The target is a hydrolase from Porticoccus sp.

Target sequence: MIYYLFDLDDTLIMHPKGKQLNYDMIQSDDKLNHLLSKCNGECYIYTNGTGGHALECIERMNIKDNFTKVYSRDTIPFMKPDFRSFKSVTNDIYRGGNDMFFFFDDQLINLKIAASVGWVTFWIHPDYKKAINYSFVTMAFPNIYECLSYLENKY

Starting binder: DAFAELYRLAMAMAVFDPEHREQYEEIAELARRGNLKALERFKELLEDAESSGFDPDVIDQALSRLAIYAERIRQ

The predicted pose of the binder on its target:
Amino acid sequence: MIYYLFDLDDTLIMHPKGKQLNYDMIQSDDKLNHLLSKCNGECYIYTNGTGGHALECIERMNIKDNFTKVYSRDTIPFMKPDFRSFKSVTNDIYRGGNDMFFFFDDQLINLKIAASVGWVTFWIHPDYKKAINYSFVTMAFPNIYECLSYLENKY
Amino acid sequence: DAFAELYRLAMAMAVFDPEHREQYEEIAELARRGNLKALERFKELLEDAESSGFDPDVIDQALSRLAIYAERIRQ
């Protein structure tokens, strides 16, 4: 089993630098909804933001039905990049065997700690080609659409 | 440690290149056991995928990671 854990802000939803989020401007993202549906496993949100913020975003984006659970500031005792946050999320999800965690985040410090607990790490960032400088990054992509499109193109 | 990184890379490739899933899973099992043959087989498989027209950006990333892990294992 593969557990797909996605950061929300600047990973699934991109925010213009220096501008406040306007929820009314968030549009349905049918492409992302389709790509998430192709993940062969369970999908989760793992954010330092609030549960209310996460719910508002994923409802307006029309991607909510892909997620088994949302891990947010108000629902877990520790936040990224505290290693105890990754351990608590691991313990809540892990069902044994050779099950694996795939983690997608734009912040390198979060990926560093995720790798230290054995998670497979995906850097989602415009500077993704710099990933060669960071041994704790398994793979990197400029955006989530390019990353997840490989799951669609397998046939 | 470097074998653990190699294992995770192989399992990622098994998901992103499922046409070769079994071969990546065999490589991952070799890496789990600390078997150096994982390095050679992984390199050969990635080079074959590159020749077959699989996305060169993904393959180049995997080859670069493999080279890093191979150097750490030799130390």

All structures and binding outcomes here are computed predictions, not laboratory measurements.

What is the verdict on R32D+V58T against the incumbent, the best design so far? Highly detrimental to predicted binding. Val58, in the binder's fourth helix, packs against the target's Met139, Phe141 and Tyr150, which the more polar threonine only grazes. In the second helix, Arg32 brushes target Asn98, while aspartate makes no lasting contact. Weakened hydrophobic packing is a plausible cause, but this step cannot separate the edits.

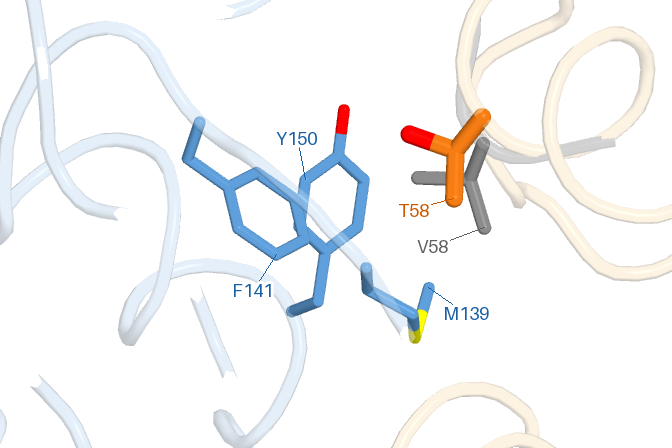
V58T beside Met139, Phe141 and Tyr150, with the old side chain gray, the new one orange and target residues blue. The close-ups each come from a single predicted structure, whose polar contacts are dashed; a bond that most other predictions lack is treated as absent in the text.

What happens to predicted affinity when R32W enters the binder? It falls sharply, and the variant has no reliable placement on the target. Arg32's faint contact with target Asn98 does not explain so large a loss.

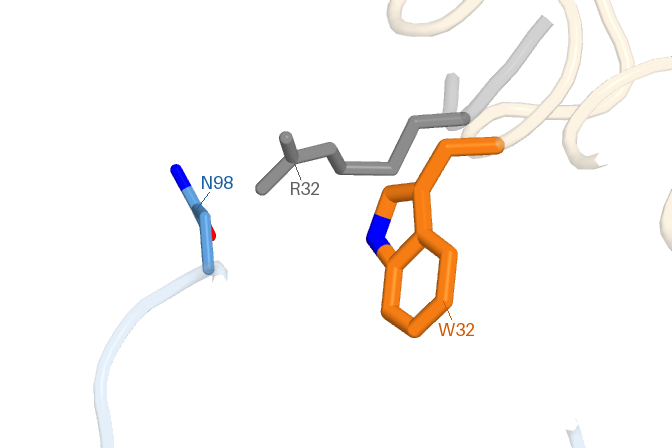
R32W near target Asn98.

True or false: R65W changes predicted binding very little. False; it deteriorates badly, leaving the binding geometry uncertain. From the fourth helix, Arg65 hydrogen-bonds to the backbone of target Ala131, Tyr134 and Val137, and rests against Val137. A rigid indole probably cannot replace a flexible, charged donor among these backbone oxygens.

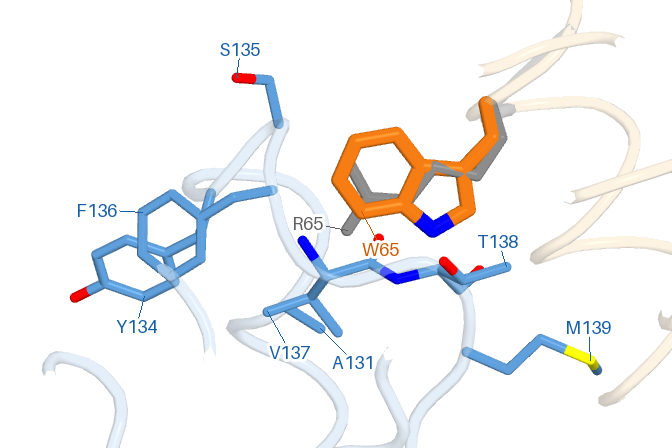
R65W overlaid on the earlier pose, with target Ala131 and Tyr134 through Met139.

Does A12I outperform the incumbent in predicted binding? No; it falls far short and yields no convincing complex. Ala12, in the first helix, lies in light contact with target Phe102, Val120, Phe122 and Thr138. Although these surroundings are mostly hydrophobic, there may be no room for a branched side chain.

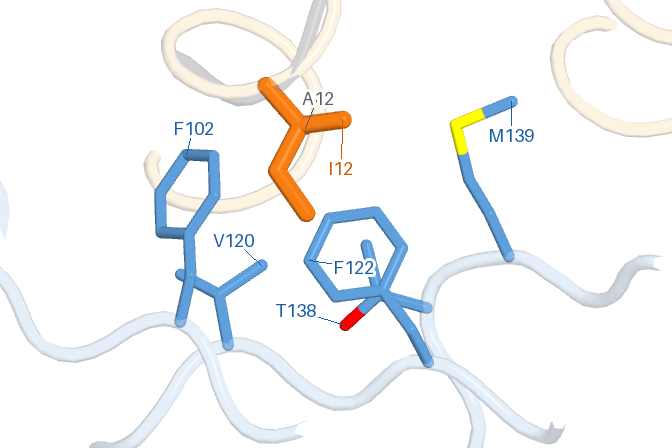
A12I overlaid on the earlier pose, among target Phe102, Val120, Phe122, Thr138 and Met139.

How should F16E be judged? Very harmful to predicted binding, with no dependable docked structure. Phe16, in the first helix, lies against target Phe122, Met139, Tyr150 and Leu151, and its backbone hydrogen-bonds to Lys154. Glutamate would put a charge into this greasy patch, likely losing both packing and favorable contact with water.

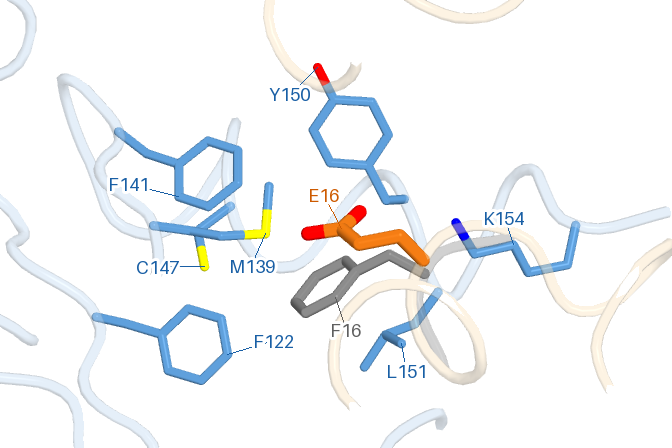
F16E overlaid on the earlier pose, facing target Phe122, Met139, Tyr150 and Leu151.

Where does predicted affinity go with R8N? It rises, and this variant becomes the incumbent. Both Arg8 and Asn8 pack against target Val120 from the first helix. Elsewhere, the binder's Pro18 and Arg65 stop packing against target Lys154 and Val137, respectively. These contacts do not explain the gain, though a compact, neutral side chain may fit more easily beside valine.

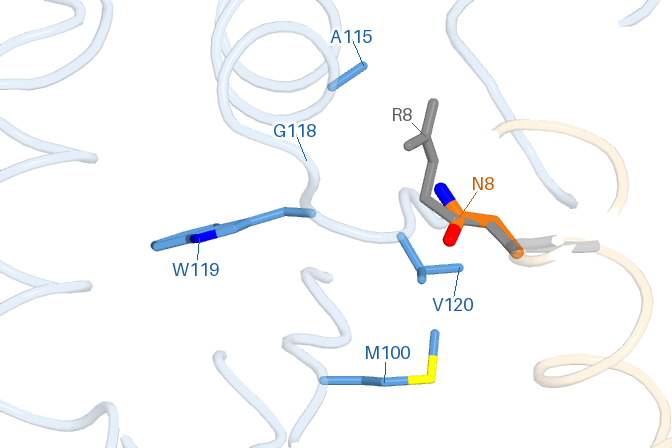
R8N near target Gly118, Trp119 and Val120.

True or false: D57G leaves predicted binding much as it is. False; it becomes far weaker. Asp57, in the fourth helix, hydrogen-bonds to target Tyr128, whereas glycine holds no stable contact. Besides removing that bond, glycine may loosen the helix that presents the neighboring Val58.

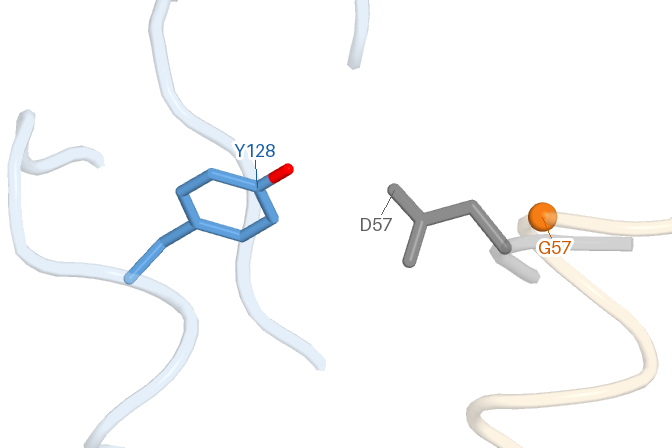
D57G opposite target Tyr128.

Is it correct that M11V+V15I beats the incumbent? Incorrect; predicted binding is much poorer. In the first helix, Met11 packs against target Met100, while Val11 meets Phe102 instead. Ile15 keeps valine's contact with Phe102 and adds target Ile2. The binder's Arg72 gains a hydrogen bond to target Ser135, but its Phe16 and Ile68 lose target Cys147 and Ile132, respectively. The reshaped surface may seat the binder less well, though neither edit can be blamed individually.

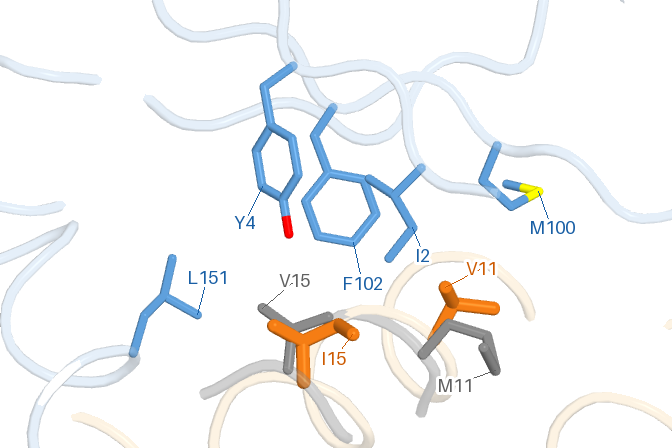
M11V+V15I with target Ile2, Tyr4, Met100, Phe102 and Leu151.

What is the verdict on V15I+R65Y? Strongly detrimental in the prediction, which finds no trustworthy binding arrangement. The edits alter Val15, which packs against target Phe102, and Arg65, which bonds to the target backbone. An aromatic ring at 65 may repeat tryptophan's difficulty, but Ile15 also appears in the previous step and could contribute.

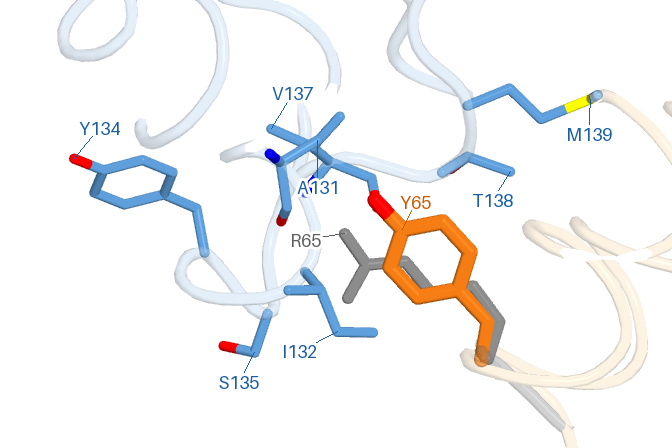
R65Y overlaid on the earlier pose, near target Ala131, Tyr134 and Val137.

What does R65K do to predicted affinity? It raises it, so Lys65 joins Asn8 in the incumbent. Lysine preserves the hydrogen bonds to the backbone of target Ala131, Tyr134 and Val137, and its compact charged tip may fit them better than arginine's broad one. Elsewhere, the binder's Glu5 gains a bond to target Ser135, and Asn8 to the backbone of target Trp119. The binder's Asp55 and Asp57 lose their bonds to target Tyr150 and Tyr128, so those appear dispensable here.

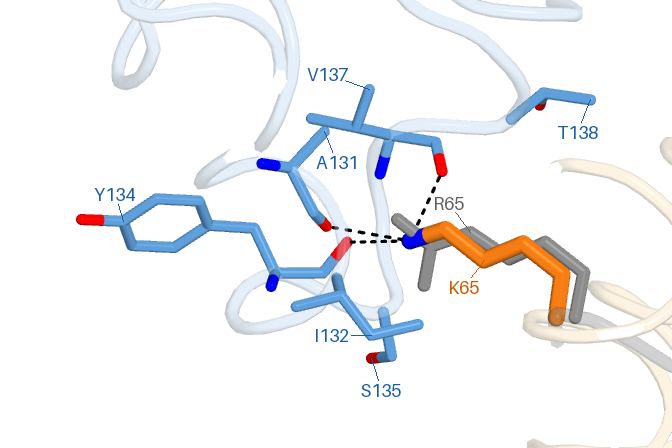
R65K near target Ala131, Tyr134 and Val137.

True or false: F54W makes little difference to predicted binding. False; it weakens. Phe54, in a binder loop, packs against target Lys154, and tryptophan adds Tyr150. The neighboring binder residue Asp55 regains its hydrogen bond to Tyr150 but loses a salt bridge with Lys154. The larger ring may disturb this corner more than its extra packing repays.

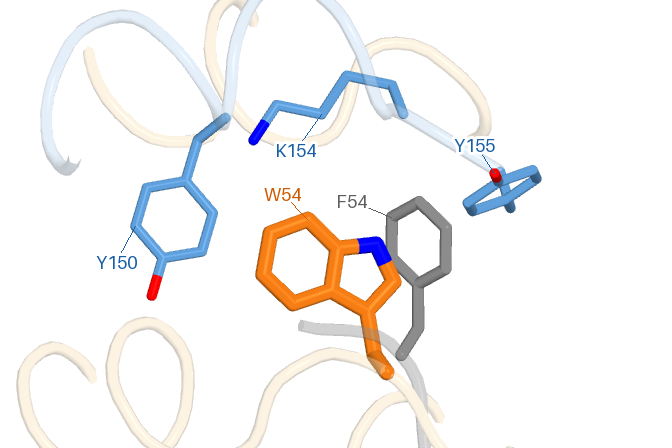
F54W beside target Tyr150, Lys154 and Tyr155.

Does E5H+N8W surpass the incumbent in predicted binding? No; it does far worse, and its position on the target is unresolved. Both edits replace hydrogen-bonding residues in the first helix: Glu5 bonds to target Ser135, and Asn8 to the backbone of Trp119 while resting on Val120. Tryptophan may crowd that surface, but histidine's share is unknown.

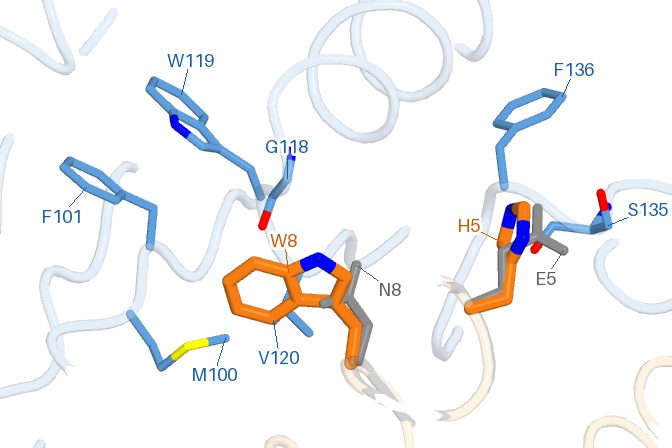
E5H+N8W overlaid on the earlier pose, near target Trp119, Val120, Ser135 and Phe136.

How does E5R rate? Neutral for predicted binding, so the incumbent stays. Glu5 bonds to and packs against target Ser135, whereas Arg5 bonds to its backbone and packs against Phe136. The binder's Asp55 trades its salt bridge with target Lys154 for a bond to Tyr150, and Val15 loses a backbone bond to target Tyr155. Tolerance of the reversal suggests that charge matters little at position 5.

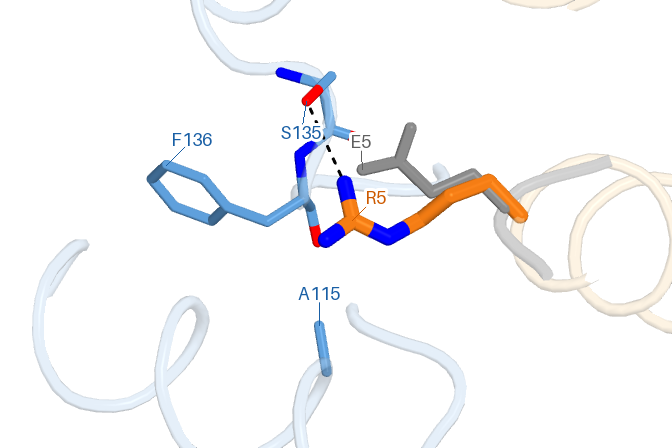
E5R with target Ala115, Ser135 and Phe136.

What happens to predicted affinity with E5K? It falls. Lys5 still packs against target Ser135 but lacks the hydrogen bond that glutamate and arginine each make. The changes elsewhere match those of E5R, which points to the missing bond, rather than positive charge, as the likely cost.

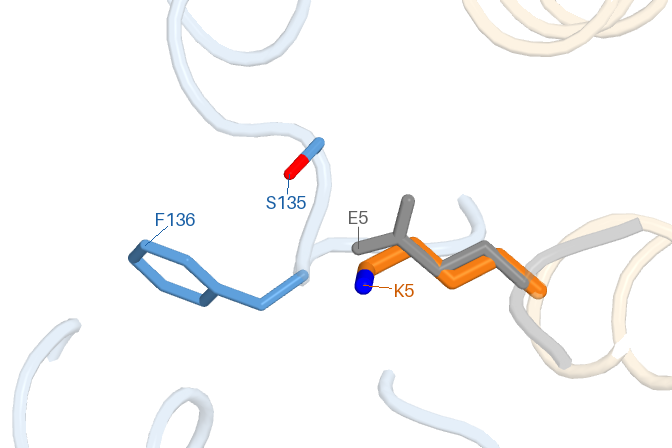
E5K beside target Ser135 and Phe136.

True or false: E5R+F16M barely alters predicted binding. False; it improves, and both edits pass into the incumbent. Arg5 bonds to target Ser135 and packs against Phe136. Met16 retains phenylalanine's contacts with target Met139, Tyr150 and Leu151 but gives up Phe122 and Phe141. The binder's Val15 now reaches target Leu151, its Phe54 shifts from Lys154 to Tyr150, and its Asn8 bonds to the backbone of Gly118. Since E5R alone is neutral, F16M appears to make the difference, at least alongside Arg5. Flexible yet hydrophobic, methionine may let its neighbors settle more closely.

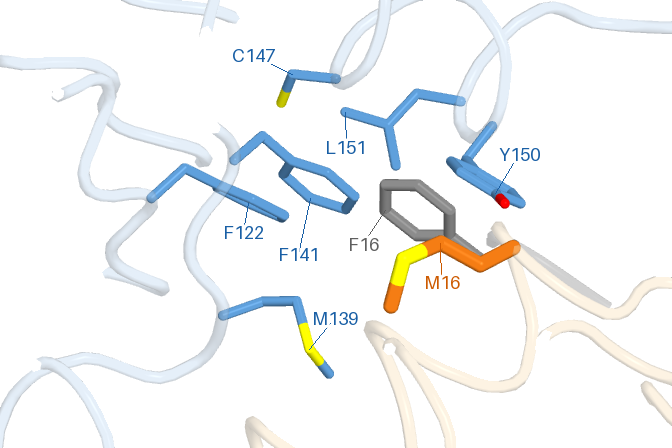
F16M among target Phe122, Met139, Phe141, Cys147, Tyr150 and Leu151.

Is it correct that D57E outperforms the incumbent? Incorrect; predicted binding is on par, and Asp57 stays. The longer glutamate makes the same hydrogen bond to target Tyr128, so the site seems to accommodate either reach.

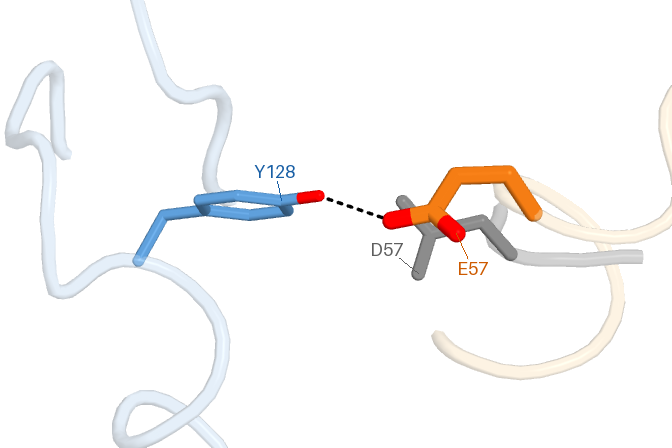
D57E opposite target Tyr128.

The best design overall carries E5R+R8N+F16M+R65K. It has a confidently modelled interface and is predicted to bind far better than the starting binder.

Final binder: DAFARLYNLAMAMAVMDPEHREQYEEIAELARRGNLKALERFKELLEDAESSGFDPDVIDQALSKLAIYAERIRQ

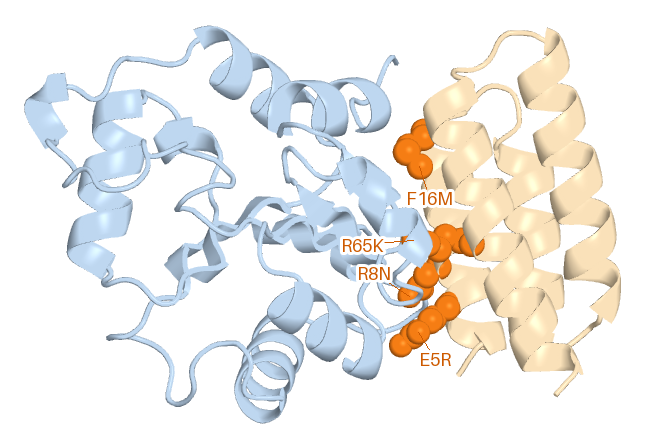
The final complex, with the target pale blue, the binder pale orange and side chains that differ from the start as orange spheres.

The predictions favor a closely fitted hydrophobic center, supplied by the binder's first and fourth helices. Tyr7 and Met11 cover target Met100, Val15 meets Phe102 and Leu151, and Met16 and Val58 share the patch around Met139 and Tyr150. Position 16 needs a nonpolar side chain, with methionine apparently preferred, and position 12 does better with alanine than isoleucine.

Around that center, the predictions favor well-placed polar groups: lysine at 65 for the backbone of target Ala131, Tyr134 and Val137, asparagine at 8 beside Gly118 and Val120, arginine or glutamate at 5 for Ser135, and either acidic residue at 57 facing Tyr128.

They disfavor a negative charge at 16, glycine at 57, lysine at 5, and tryptophan at 32, 54 or 65. Changes at 11, 15 and 58, and tryptophan at 8, lose only in combinations, so their individual costs remain uncertain. Overall, this target is predicted to reward fit and hydrogen-bond placement more than added bulk.